# Design review: a minibinder for archaeal acylphosphatase

This site on an archaeal acylphosphatase posed a mixed chemical problem. Phenylalanine rings lay among charged side chains of both signs, so a binder had to cover aromatic surface while accommodating the charges beside it.

Target sequence: MKKAIRLFIQGTVQGIFFRQFIKEHAEKNKVAGFLRNLEDGRVEIFLEGNTENVDAMAAVCRRGPSHSNIRNVEEKPERLQDFKEFKIFNF

Starting minibinder, 89 residues: SKYEKARRQFRRGMSKLSEEDRKIVLEVLRKMVKFLKENGKKAEDLTLEEVLKLVPEKDRKRFLEIKRKIMSIMSPQDLVNVLEELMNQ

Predicted starting complex, target first:
Amino acid sequence: MKKAIRLFIQGTVQGIFFRQFIKEHAEKNKVAGFLRNLEDGRVEIFLEGNTENVDAMAAVCRRGPSHSNIRNVEEKPERLQDFKEFKIFNF
Amino acid sequence: SKYEKARRQFRRGMSKLSEEDRKIVLEVLRKMVKFLKENGKKAEDLTLEEVLKLVPEKDRKRFLEIKRKIMSIMSPQDLVNVLEELMNQ
């Protein structure tokens, strides 16, 4: 069973370290999708894959790396988009 | 196709804009395509910083508002696909 979710993460850190952490864990959890920094300082993360893997990856995103300051995470269900890999977008 | 989907999502985004704002989007889009071609750069590697340099300083706040609205409708991959298709024309 596959699912897709979208996360919006509020924090004071929008660096390459956070983005690489998320990308590495998405690949390890076999989750596709994307990450991009938003102009308001939030990070948007789309996760798609097997339900168990997406749930595990969502927990990783909520925790973040030890140097991140995560203040809030909003989660929304999404339709499958058939992403083949996890990408970081810079636009 | 992914290009047909991307065009559809782009049209949806544009339909939410005033005529004046649509002109801004189209002009910036044209500059983005030119920038990518001139620098041999893939659309997926385009950065917001690079795009903002293509936008007149007086219009940057308005552009960011427009970008936020459009990107709430189309995905980053949809934008990449629109740019790729335009670069091949």

All structures and changes in binding were predicted by computation, and none was confirmed by measurement.

In the starting model, binder L48, M71 and L79 gathered around target F91, while binder P76, Q77 and V80 covered target F89. Salt bridges joined binder E44 to target K87 and binder K67 to target E39. Each step made substitutions in the incumbent, the best design so far, and was judged against it.

## Step 1: K67L

K67L, in helix 4, came out far behind in the prediction. The lysine had paired with target E39 while sitting near the like charge of target R36, and the leucine variant could not be placed reliably. Losing the salt bridge probably cost more than relieving the repulsion gained.

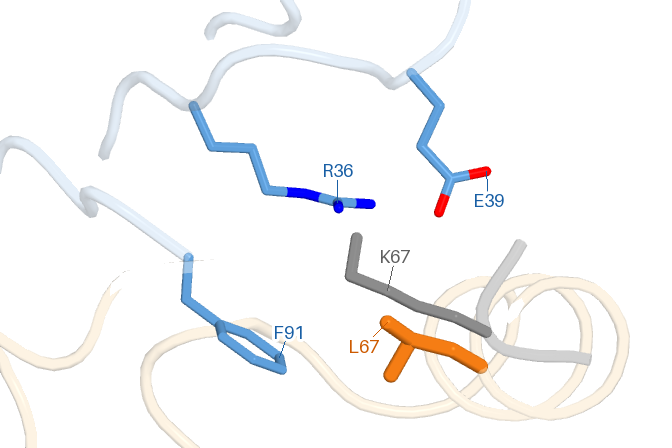
K67L near target R36, E39 and F91, with the old side chain gray, the new one orange and target residues blue. Throughout, dashed lines are the polar contacts of just the one model drawn; the text goes by what most predictions agree on, which may be fewer bonds.

## Step 2: K67R

The prediction put K67R behind the incumbent. Arginine preserved the charge that had paired with target E39, yet no dependable pose emerged. Charge alone seemed insufficient, perhaps because the broader guanidinium group fitted poorly beside target R36.

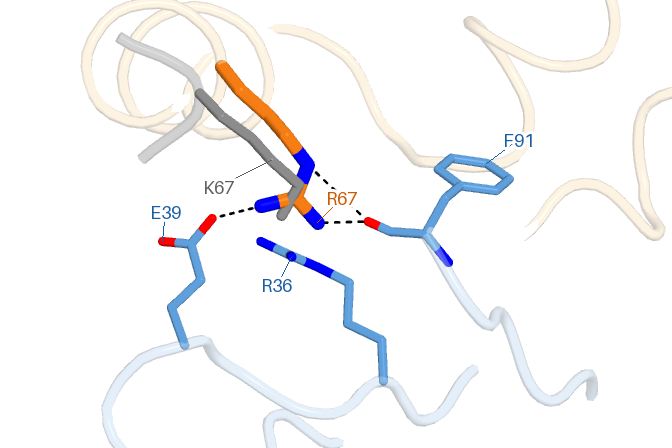
K67R with target R36, E39 and F91.

## Step 3: E27S+K67R

E27S+K67R also finished behind in the prediction. Binder E27, in helix 2, had made no steady contact with the target, and the variant's placement was uncertain. Removing that acid did not rescue the arginine.

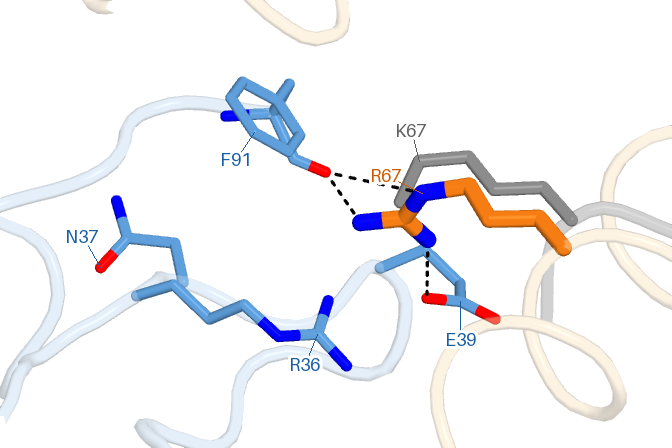
K67R beside target R36, N37, E39 and F91.

## Step 4: L79F

In helix 5, L79F came out behind in the prediction. Both leucine and phenylalanine rested against target F91, so the contacts did not explain the loss. A flat, rigid ring may have fitted the space less well than a branched aliphatic chain.

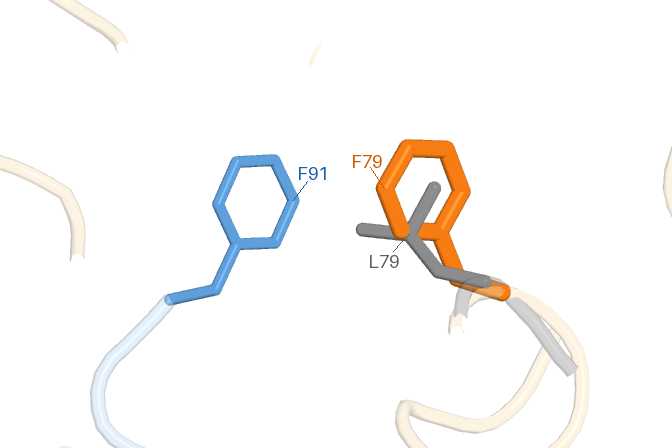
L79F and target F91.

## Step 5: M71Y

M71Y, in helix 4, fell behind in the prediction. Methionine had touched target F91, and tyrosine reached both F91 and target R36. The added contact brought no net benefit, possibly because the ring was too bulky for this position.

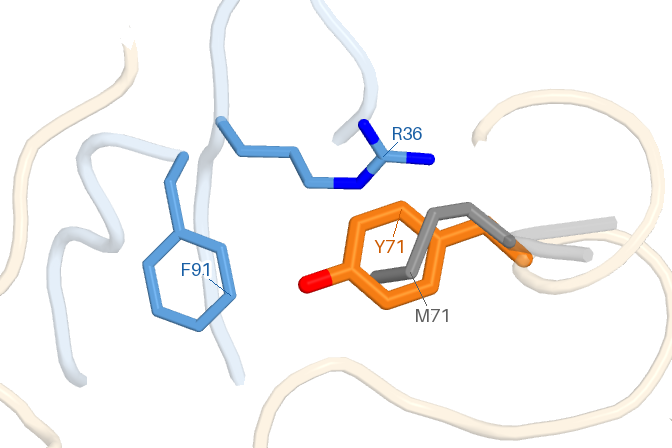
M71Y with target R36 and F91.

## Step 6: L48W

The prediction left L48W far behind. This helix 3 leucine had lain against target E39 and F91, and its backbone had hydrogen-bonded to that of target N90. Tryptophan gave no trustworthy pose, suggesting that an indole could not fit where the two backbones approached.

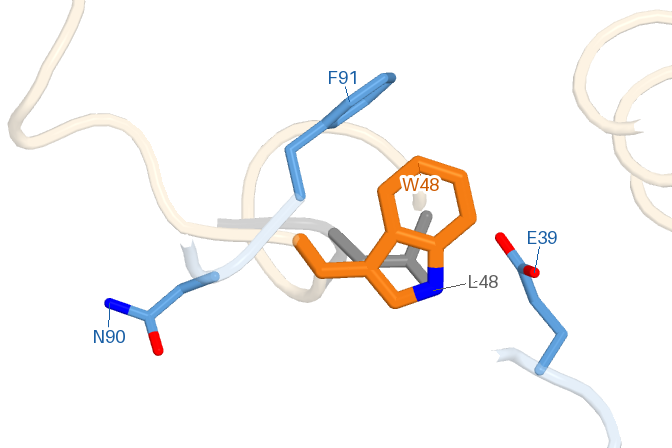
L48W laid onto the earlier design's pose, with target E39, N90 and F91.

## Step 7: L79A

L79A came out far behind in the prediction. Leucine had contacted target F91, whereas the alanine variant had no well-defined placement. Alanine was probably too short to cover the ring, which together with L79F implied a narrow preference for size and shape.

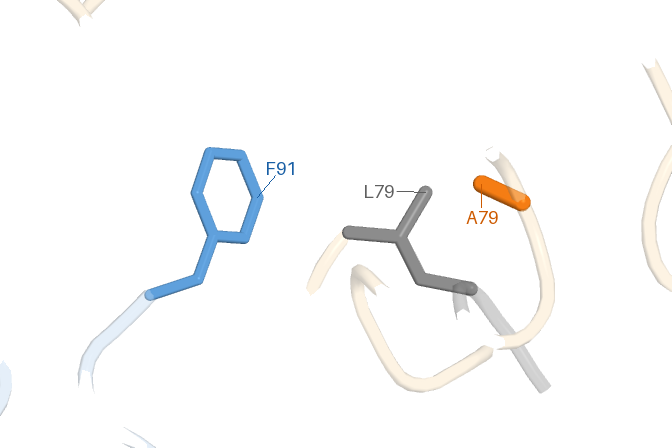
L79A overlaid on the earlier design's pose, beside target F91.

## Step 8: L48I

L48I came out ahead in the prediction and became the incumbent. Isoleucine kept the backbone hydrogen bond to target N90 and the contact with target F91, but no longer leaned on target E39. Moving the branch nearer the backbone may have eased the fit and kept nonpolar atoms away from the acid.

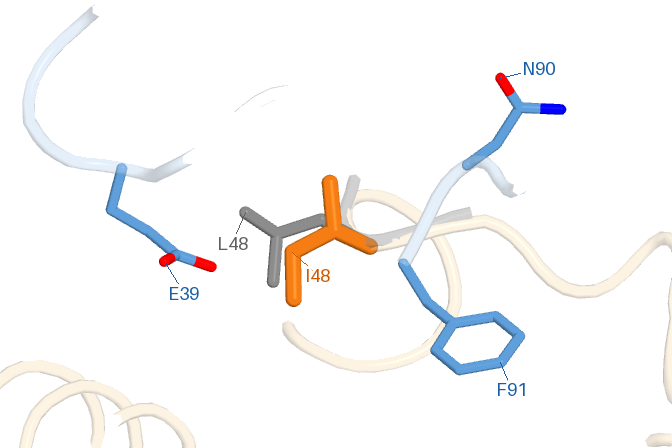
L48I with target E39, N90 and F91.

## Step 9: M71L

With M71L, the design moved ahead in the prediction, and the substitution was carried forward alongside L48I. Leucine retained methionine's contact with target F91 and added target R36. Tyrosine had reached the same partners, so the gain probably came from leucine's compact shape. Leucine also has less flexibility to lose on binding than methionine.

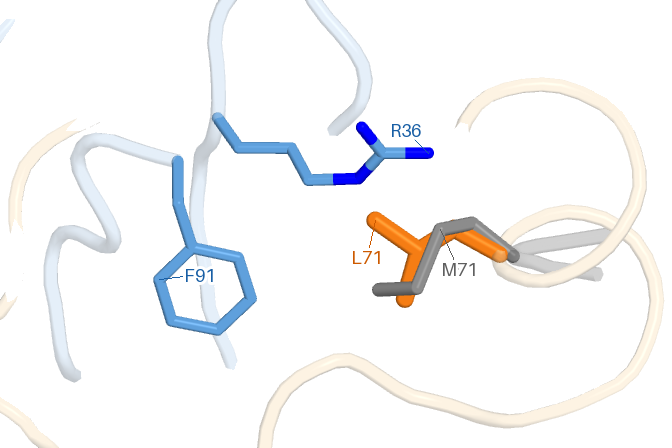
M71L beside target R36 and F91.

## Step 10: E44R+L64F

E44R+L64F landed far behind in the prediction. Reversing the charge at binder loop position 44 removed the salt bridge to target K87 and left no lasting contact. In helix 4, phenylalanine met target E39 as leucine had. The lost bridge was a plausible cause, but neither substitution was tested alone.

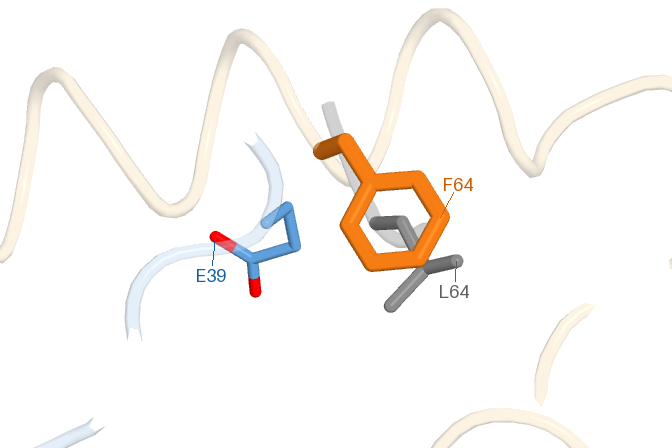
L64F and target E39.

## Step 11: P76V

The prediction placed P76V, in helix 5, far behind. Proline had nestled among target F34, F89 and F91, and the valine variant could not be positioned with confidence. Since both residues are small and nonpolar, proline's ring shape or its restraint on the backbone probably mattered.

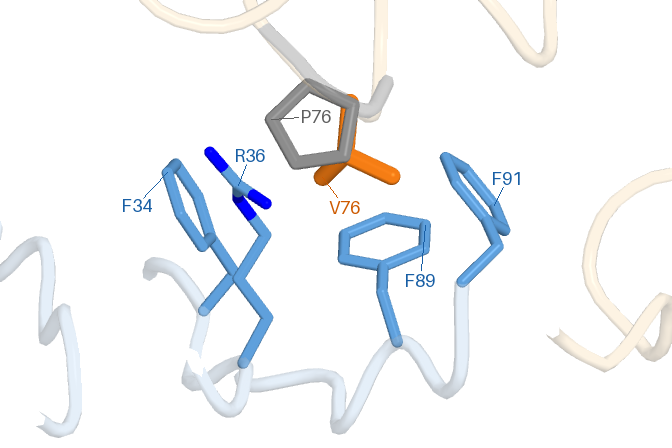
P76V laid onto the earlier design's pose, with target F34, R36, F89 and F91.

## Step 12: L79Y

L79Y ended far behind in the prediction. Tyrosine still touched target F91, as leucine had, so the contacts offered no direct explanation. It may have shared phenylalanine's awkward shape while adding a hydroxyl that was costly to bury.

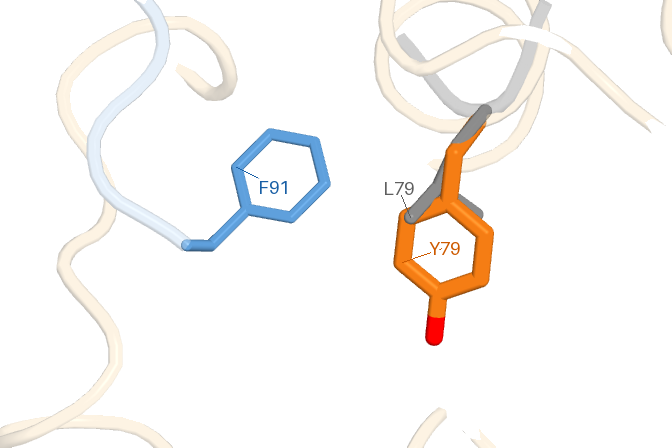
L79Y next to target F91.

## Step 13: S75L

S75L, in the loop before helix 5, came out far behind in the prediction. Serine had no persistent target contact to lose, yet the variant's pose was unresolved. A serine just ahead of a helix often caps it, so leucine may have unsettled the start of helix 5.

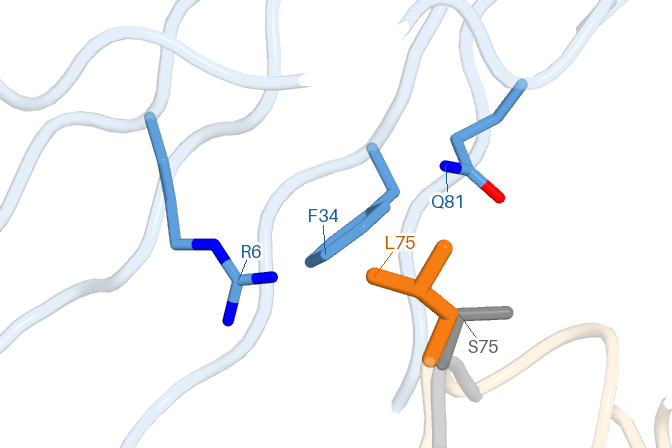
S75L with target R6, F34 and Q81.

## Step 14: K5R

K5R, in helix 1, came out about level in the prediction and was not kept. Lysine had hydrogen-bonded to target Q81, which arginine only grazed. That bond appeared to contribute little.

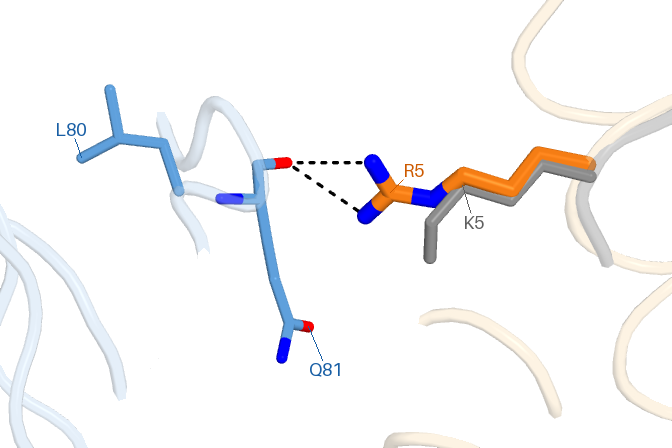
K5R near target L80 and Q81.

## Step 15: L71Y

L71Y dropped far behind in the prediction. Leucine had lain against target R36 and F91, while tyrosine yielded no reliable arrangement. This agreed with step 5, and the wider gap may partly have reflected the improved incumbent.

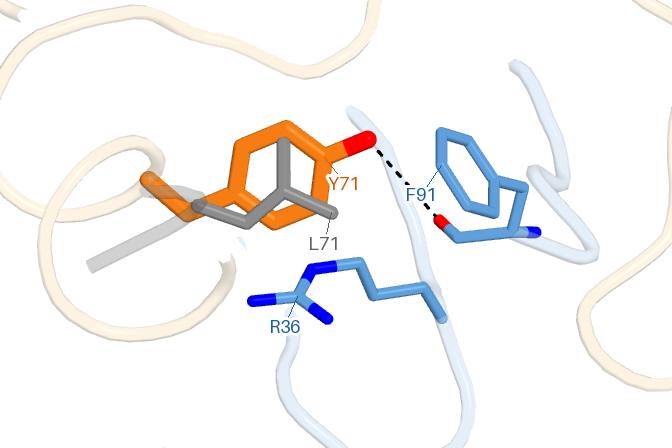
L71Y with target R36 and F91.

## Step 16: L71W

The prediction put L71W far behind as well. The binder adopted a different pose, in which tryptophan held no steady contact to replace leucine's with target R36 and F91. The original arrangement apparently lacked room for a large ring.

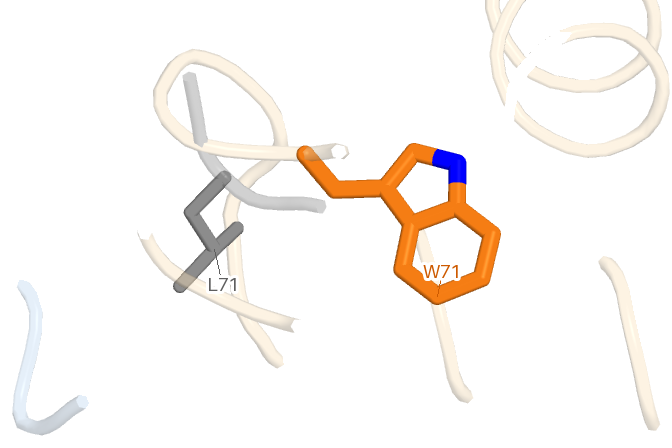
L71W with the old binder laid onto the new pose and no target residue close enough to draw.

## Step 17: L29I+A43G

L29I+A43G came out ahead in the prediction, and both substitutions entered the incumbent. Binder position 29, in helix 2, made no steady target contact before or after. Loop position 43 went from no steady contact to just brushing target F91. These contacts did not explain the gain. Altered internal packing or a more pliable loop was possible, but neither substitution could be credited separately.

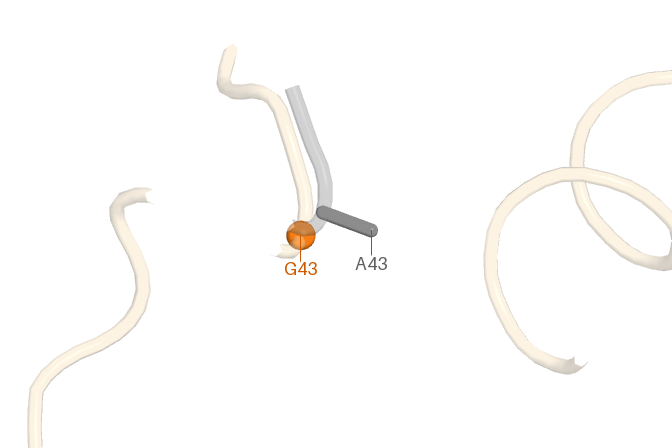
A43G, with no target residue near enough to be shown.

## Step 18: V80M

V80M, in helix 5, finished far behind in the prediction. Valine had touched target F89 and F91, but methionine kept only F89, and binder L64 lost its contact with target E39. The longer chain may have shifted how the binder sat.

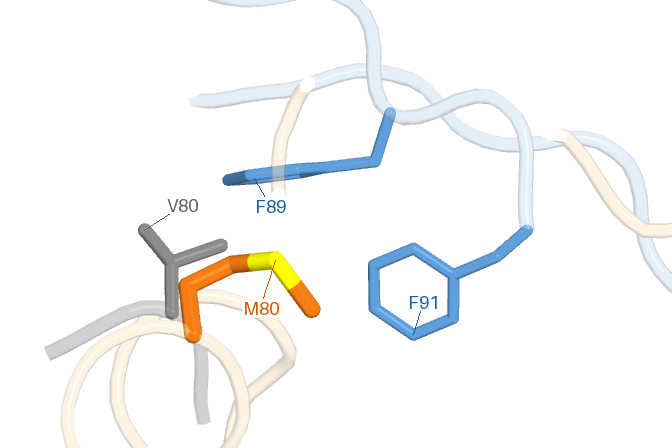
V80M with target F89 and F91.

## The final design: L29I+A43G+L48I+M71L

The best design was the incumbent from step 17, which came out far ahead of the start in the prediction and had a confidently modelled interface.

Final sequence: SKYEKARRQFRRGMSKLSEEDRKIVLEVIRKMVKFLKENGKKGEDLTIEEVLKLVPEKDRKRFLEIKRKILSIMSPQDLVNVLEELMNQ

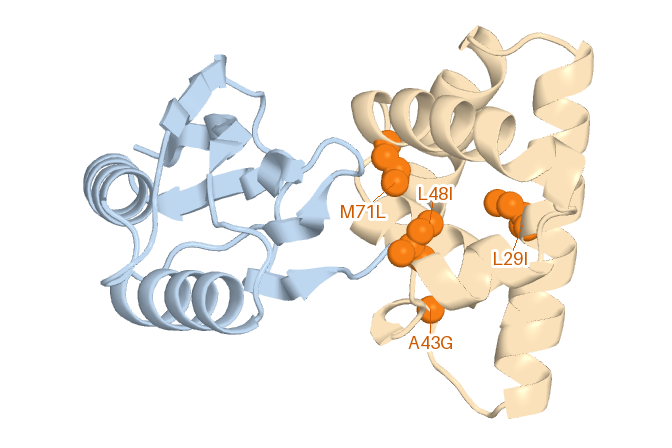
The final complex, with the target pale blue, the binder pale orange and side chains that differ from the start as orange spheres.

## What this target wanted from a binder

The predictions favored compact nonpolar side chains around the target's phenylalanines. Binder L71, P76, L79 and V80 surrounded target F91. Binder P76 also met target F34 and F89, V80 reached F89, and L71 lay against target R36. At binder position 48, isoleucine was preferred, although its only steady contact in the final model was the backbone hydrogen bond to target N90.

Around that core, the favored designs kept binder K67 paired with target E39 and binder E44 with target K87, though only the lysine was tested alone. Binder L64 rested on target E39, and binder Q77 hydrogen-bonded to target K87 while touching F83 and F89. Binder S75 was worth retaining despite its lack of steady contact, whereas position 5 accepted either lysine or arginine.

The predictions disfavored aromatic rings at binder positions 48, 71 and 79, alanine at 79, methionine at 80, and every replacement tried for K67, S75 or P76. On this aromatic site, closely fitting aliphatic side chains appeared to serve better than added bulk.